# Reading a nanobody interface on a parrot glutaredoxin

The surface this nanobody covers on the glutaredoxin-1-like protein of parrots (Psittaciformes) is built around a turn between two strands, with helices on either side. It mixes nonpolar isoleucines and cysteines with glutamines and several positively charged side chains.

Target sequence: MPDQLVENKIRCDKVTLFIERGCHYCRNAEEMLKKYNFVPGSLEVVDITQRKDVQDYLQQRTGQRTLPVVFIGRCCIGGLSDLQNVDCKLPRILQQIGALR

Starting nanobody: QVQLQESGGGLVQPGGSLRLSCAASGFTLSNFNLYWVRQAPEKGLEWVSTIRANGGSTYYKDSVKGRFTVSRDNAKNTLYLQMNSLKPEDAAQYYCAADGIDDYGYYEYRGQGTQVTVSS

This is the structural model for those sequences.
Amino acid sequence: MPDQLVENKIRCDKVTLFIERGCHYCRNAEEMLKKYNFVPGSLEVVDITQRKDVQDYLQQRTGQRTLPVVFIGRCCIGGLSDLQNVDCKLPRILQQIGALR
Amino acid sequence: QVQLQESGGGLVQPGGSLRLSCAASGFTLSNFNLYWVRQAPEKGLEWVSTIRANGGSTYYKDSVKGRFTVSRDNAKNTLYLQMNSLKPEDAAQYYCAADGIDDYGYYEYRGQGTQVTVSS
């Protein structure tokens, strides 16, 4: 079940952000992404605070132990610092995958 | 010209073994996260295994742990999936896939797949 939840949300034309409520890093990542004009459904923020099974699957799938976990398209780029490291390239990458209007 | 080409699929009895290969051309496999995914008829893609670019750490879906082993031969630029103790639920089209992000953009590659059939 947790594997299907995660894998069904990840798509090549979409950004998927897995978060935990009360997490400052998660809020910062969300703020960075929400400044862009996404096609409806091409930015999804998934709250997994109450889903330990999904958190465990993400660690299994990606090696990331902490939140947020960021997927650009199907590629897990990591957490907040990894998102910050690609910040200057984000408009180009997001346009390339078809996520922006 | 980038290409991923899978091979090694076939018909096998339950409990049997197959070794899938995925030969890459046009890019260096070790620079990418690499995946085996599979698709049975009328089902979505299912992640099976990952081998990471960094360090070569391997990860497996719980249902295949202990039965499947993913590996990479950098000299041959080839990804492998050793599948032991095959079950009917493992029957699917198997694809190798690679993805990554670098200074120049987003990259995603997937082969045409190879069929694994498990029947008694």

Residues are numbered sequentially along each chain, without an antibody numbering scheme. Nothing here comes from experiment: both the structures and the effects on binding are computed.

In the starting model, the binder's framework and CDR2 meet the target around Y57 to G63 and at D3. CDR3 covers the target's turn, I72 to C75, and the helix carrying K89 to I97. Each mutant is made from the best design so far, called the template, and compared with it.

## CDR1 and the target's arginines

The CDR1 mutant Y35I is expected to be a much weaker binder than the starting design. The tyrosine only grazes target R61 and R74, yet with isoleucine the nanobody can no longer be placed reliably on the target. Such light contacts don't explain so large a loss, though the ring may also support the binder's own neighbouring side chains. Y35 stays.

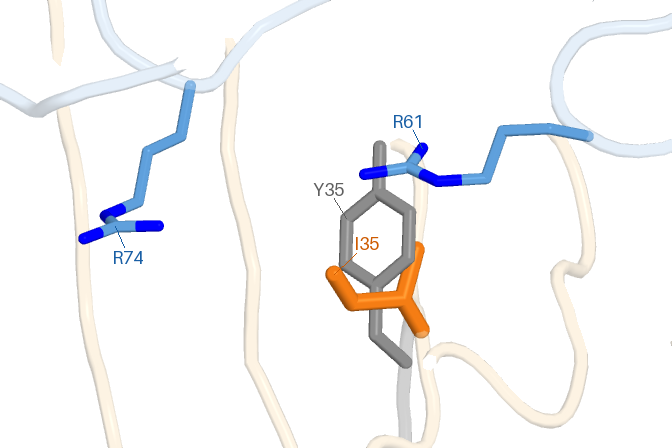
Y35I beside target R61 and R74, with the old side chain in gray, the new one in orange and target residues in blue. Here and below, any dashes link polar atoms that lie close in one sampled model; the description keeps to bonds found in a majority of the models.

## CDR3 across the turn and the adjoining helix

With I101V, predicted binding is about the same. Isoleucine rests against target I72 and I93, while valine, one carbon smaller, meets C75 and I77. One set of nonpolar contacts apparently substitutes for another, and the template keeps isoleucine.

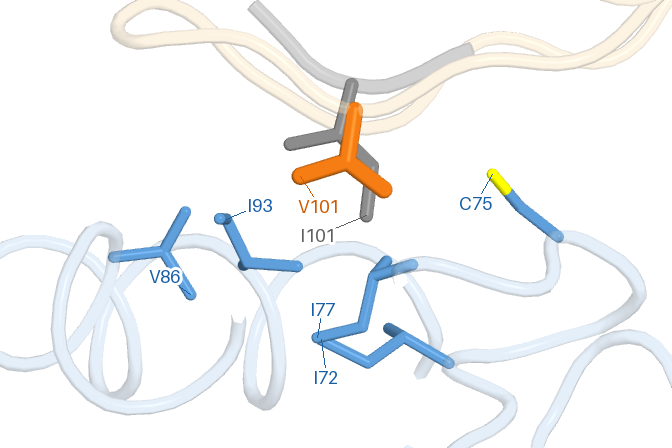
I101V among target I72, C75, I77, V86 and I93.

D99M gives what is expected to be a weaker binder. The aspartate lies against target C75, whereas the methionine mutant has no dependable binding geometry. Methionine is chemically a reasonable neighbour for cysteine, so its length may be the difficulty. The change is dropped.

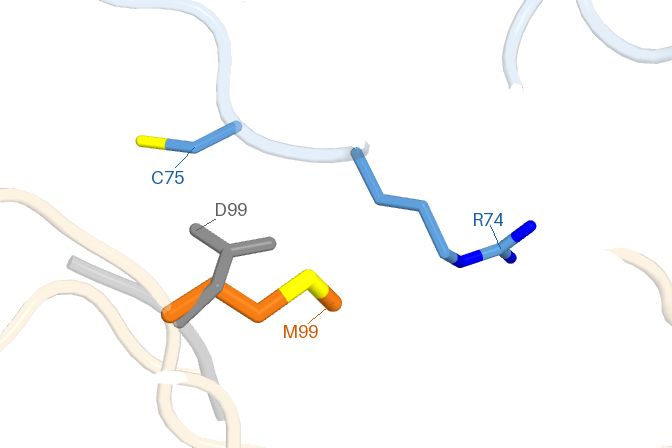
D99M next to target R74 and C75.

Y104G is expected to make a stronger binder. The tyrosine just brushes target R92, and glycine has no lasting target contact, so no new interaction accounts for the gain. Removing the ring may help this version of the loop settle, but that is a guess. This mutant becomes the template.

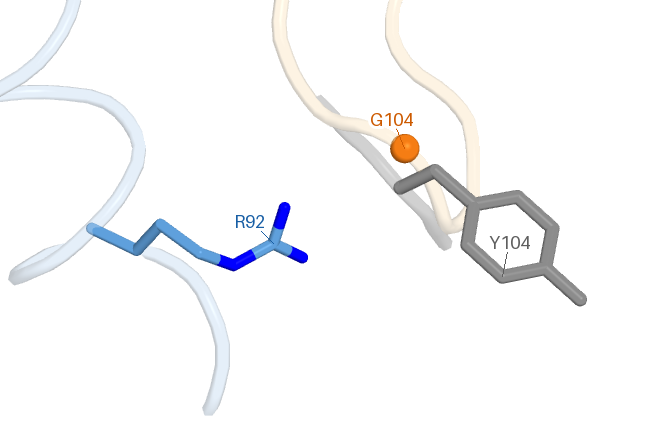
Y104G near target R92.

For Y106N, the expectation is a much weaker binder. Y106 lies against target G73 and I97 and hydrogen-bonds to the backbone of R74, while its own backbone bonds to target Q96. With asparagine, the placement of the nanobody becomes uncertain. Asparagine can form hydrogen bonds, but it probably lacks the reach and flat surface that let tyrosine bond and pack at once. Y106 is retained.

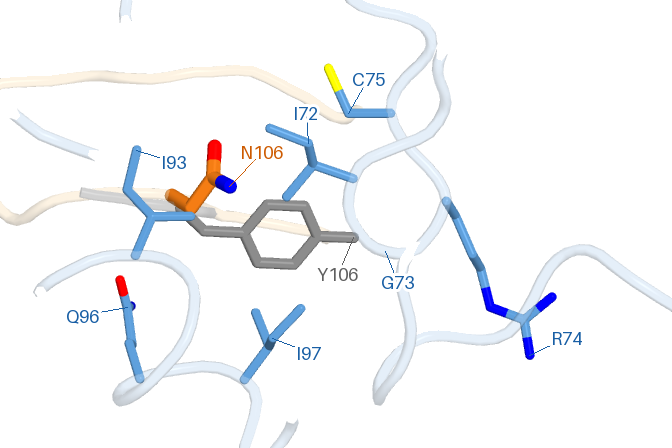
Y106N laid onto the earlier design's pose, with target residues including G73, R74, Q96 and I97.

The D99V mutant is expected to be a stronger binder. Aspartate touches target C75, and valine contacts both C75 and R74. In the framework, binder D62 also gains packing and a backbone hydrogen bond with target Q60. A compact, branched nonpolar group seems to suit this spot, which is plausible because arginine has a hydrocarbon stem as well as a charged tip. D99V joins Y104G in the template.

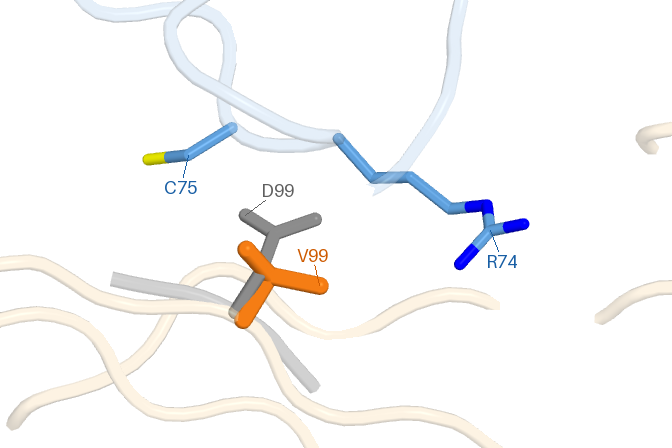
D99V with target R74 and C75.

## The flanks and middle of CDR3

Y107T is expected to yield a stronger binder. Neither tyrosine nor threonine holds a steady contact with the target here, so the contacts offer no explanation, and an effect on the loop's own shape is only a possibility. T107 is carried forward.

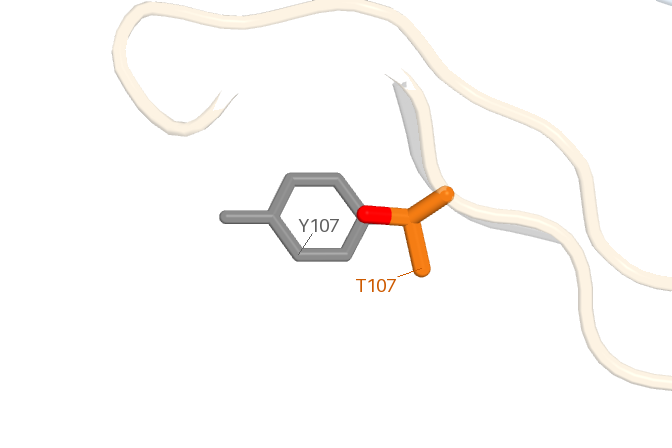
Y107T, with no target residue close enough to be drawn.

Made together, G100R and E108D are expected to produce a stronger binder. G100 skims target C75, while the arginine replacing it finds no consistent partner on the target. E108 both lies against target R74 and forms a salt bridge with it, and the shorter aspartate keeps the bridge without the packing. Neither change is tested alone, so the gain can't be assigned to either. Both enter the template.

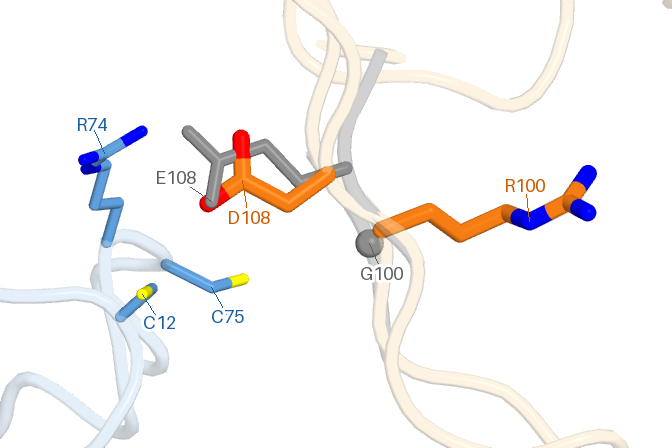
G100R and E108D with target C12, R74 and C75.

G104Y, which restores the original tyrosine, is expected to leave binding essentially unchanged. Glycine lightly touches target R92, and tyrosine makes similarly marginal contact with Q96. The earlier advantage of glycine therefore seems to depend on the rest of the loop, which has since changed. The template keeps G104.

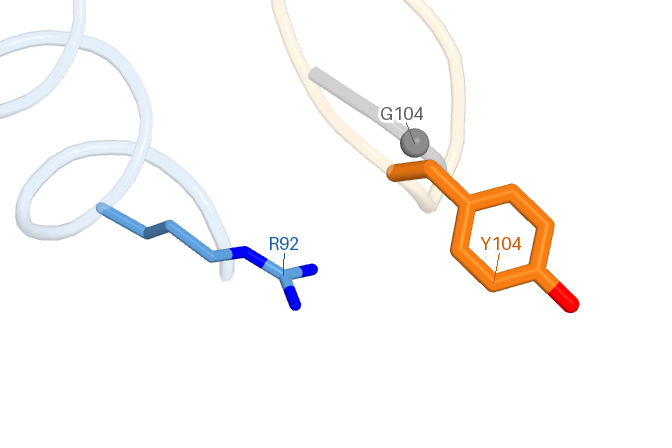
G104Y near target R92.

Next door, G105L is expected to bind about as well as the template. Glycine sits at the fringe of target R92 and Q96, and leucine only grazes Q96. Binder V99 loses its contact with target R74, and binder D103 loses a backbone hydrogen bond to target R92, with no clear net cost. The position seems to tolerate bulk without profiting from it, and the change is not kept.

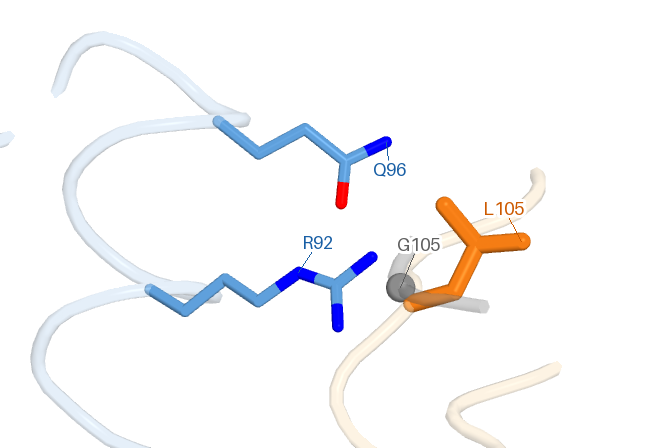
G105L beside target R92 and Q96.

## The nonpolar patch and the turn at target R74

Combining I101F with Y106W is expected to give a much weaker binder. In the template, I101 nestles against target I72 and C75, and Y106 has its contacts with target G73, R74, Q96 and I97. The double mutant has no trustworthy docked arrangement. Both side chains grow and the tyrosine hydroxyl disappears, so crowding or a lost hydrogen bond could be responsible, but the two changes can't be separated here. Neither is adopted.

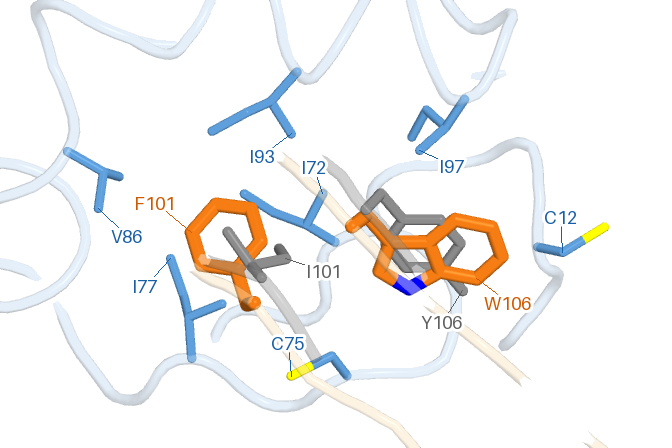
I101F and Y106W with target residues including I72, C75, I77, I93 and I97.

I101W on its own is expected to be a far weaker binder. In place of isoleucine's contacts with target I72 and C75, tryptophan spreads over I72, I77, V86 and I93, while binder V99 loses touch with target R74. The large ring may reach across the patch at the expense of how the rest of the loop sits. Touching more of the target does not guarantee a better fit, and I101 remains.

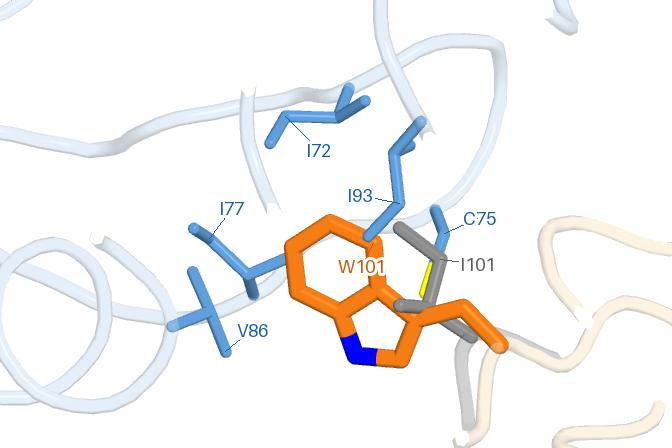
I101W among target I72, C75, I77, V86 and I93.

With D108P, a much weaker binder is expected. Aspartate forms a salt bridge with target R74, and the proline mutant can't be positioned with confidence. Proline removes the negative charge and also restricts the backbone, so either effect could contribute. The template is unchanged.

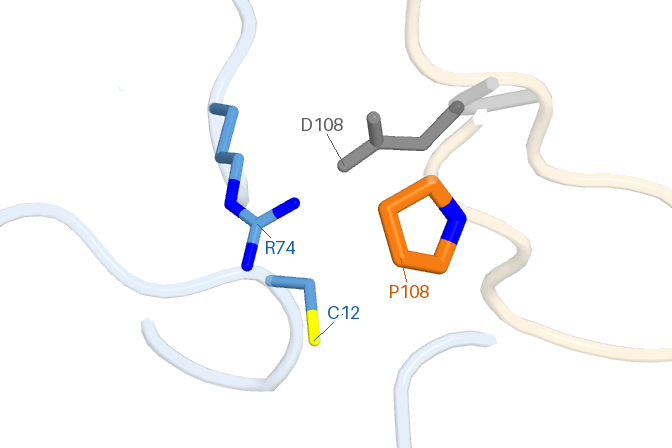
D108P laid onto the earlier design's pose, with target C12 and R74.

The reversion V99D is expected to be a weaker binder. Valine contacts target R74 and C75, and aspartate retains only C75. This agrees with the earlier change in the opposite direction, now in a different loop sequence. Aspartate forms no salt bridge with R74 from this position, so it may pay for being partly shielded from water without getting anything back. Valine stays.

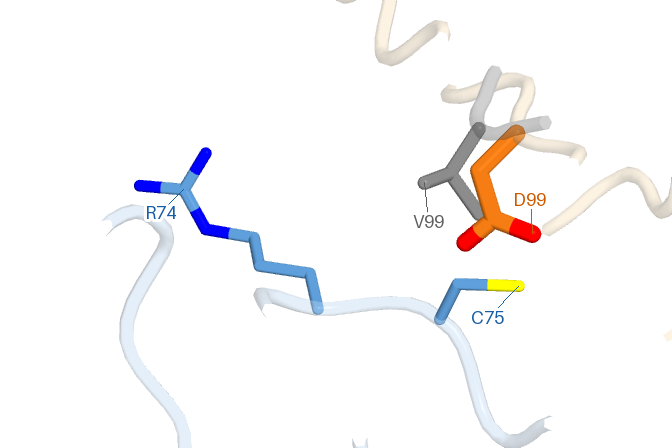
V99D beside target R74 and C75.

Y106E is expected to make a far weaker binder. The tyrosine's packing and hydrogen bonds between the target's turn and helix are gone, and the nanobody docks differently, with glutamate only skirting target Q4. Even near R74, a negative charge seems a poor substitute for the ring and its hydroxyl. The change is discarded.

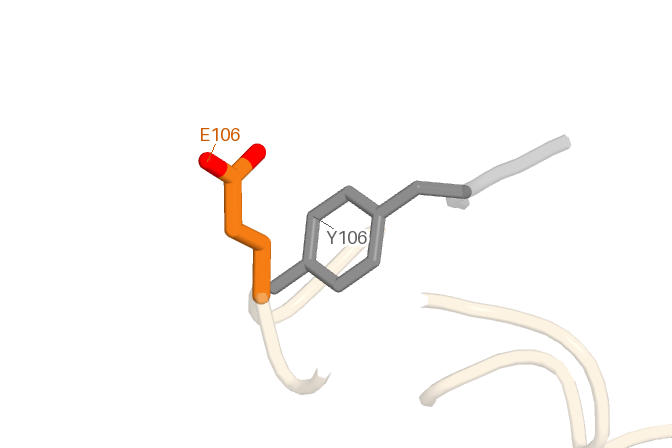
Y106E with the old binder laid onto the new pose and no target residue close enough to be drawn.

For I101G, the expected result is a much weaker binder. Glycine has no side chain to take over isoleucine's contacts with target I72 and C75, and no reliable complex emerges. Lost nonpolar contact and a floppier loop are both plausible causes. Together with the valine and tryptophan results, this suggests a preference for medium size, and the template keeps I101.

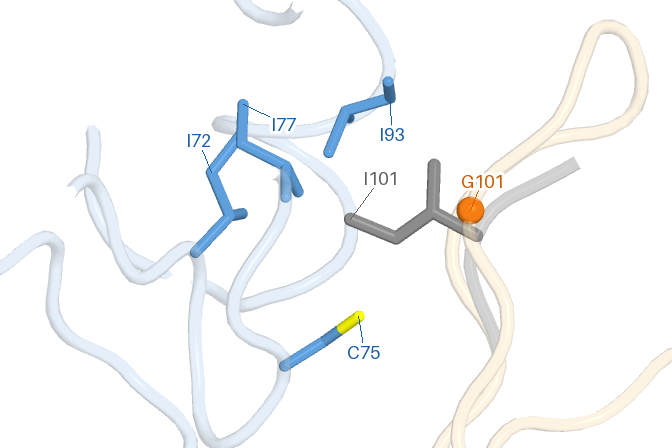
I101G with target I72, C75, I77 and I93.

V99P is expected to be a much weaker binder. Proline touches target R74 and C75 just as valine does, but contacts shift elsewhere. Binder T50 gains a hydrogen bond to the backbone of target R61, and binder Y60 gains a backbone hydrogen bond to target Q60. Meanwhile, binder Y59 loses contact with target T62, and binder D62 loses its packing and backbone bond with target Q60. Proline's constrained backbone may alter how the whole nanobody sits, though these exchanges don't clearly explain the size of the loss. V99 is kept.

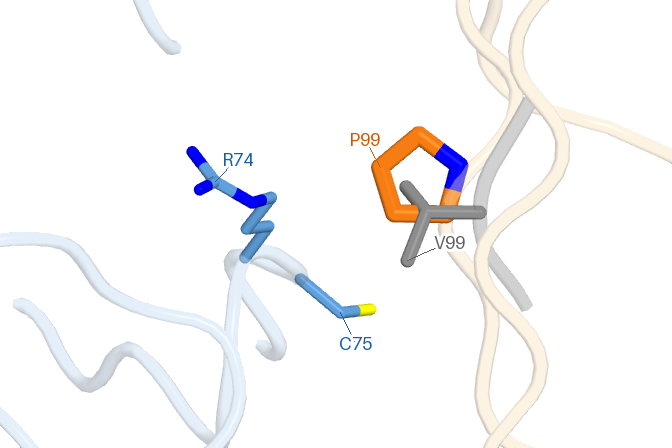
V99P next to target R74 and C75.

## The interface as a whole

The best design overall carries D99V, G100R, Y104G, Y107T and E108D, all in CDR3. It is expected to be a much stronger binder than the starting nanobody, and its interface is modelled with confidence.

Final nanobody: QVQLQESGGGLVQPGGSLRLSCAASGFTLSNFNLYWVRQAPEKGLEWVSTIRANGGSTYYKDSVKGRFTVSRDNAKNTLYLQMNSLKPEDAAQYYCAAVRIDDGGYTDYRGQGTQVTVSS

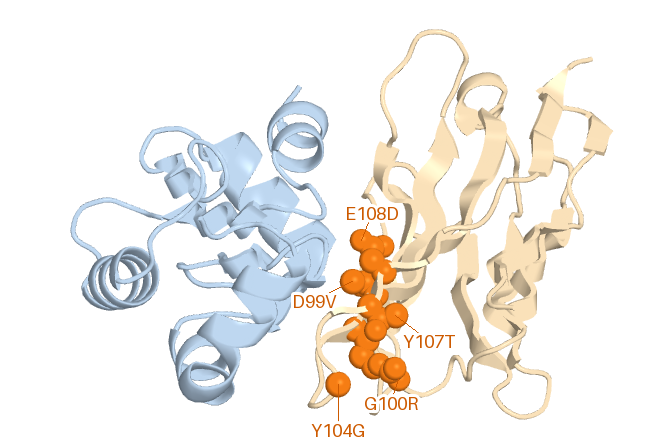
The whole final complex, with the target in pale blue, the binder in pale orange and side chains that differ from the start as orange spheres.

The predictions favor a CDR3 that fits closely around the target's I72 to C75 turn. Binder position 106 does best with tyrosine, which combines packing against target G73 and I97 with a hydrogen bond to the backbone of R74. Position 99 prefers compact, nonpolar valine against target R74 and C75, and position 101 prefers isoleucine or valine on the nonpolar patch. An acidic side chain at 108 pairs with target R74. In CDR1, tyrosine is favored at 35, where it rests against target R61 in the final model.

Other contacts in that model come from positions that are never varied, so their preferences are untested. Binder W47 lies on target Y57, Q60 and R61, binder Y59 on target T62 and G63, and binder D62 on target Q60. Binder K61 and D103 form salt bridges with target D3 and K89, respectively.

The predictions leave the most room for change at binder positions 100, 104, 105 and 107, which hardly engage the target. They argue against replacing Y106, swapping Y35 for isoleucine, putting glycine or tryptophan at 101, using aspartate or methionine at 99, and introducing proline at 99 or 108.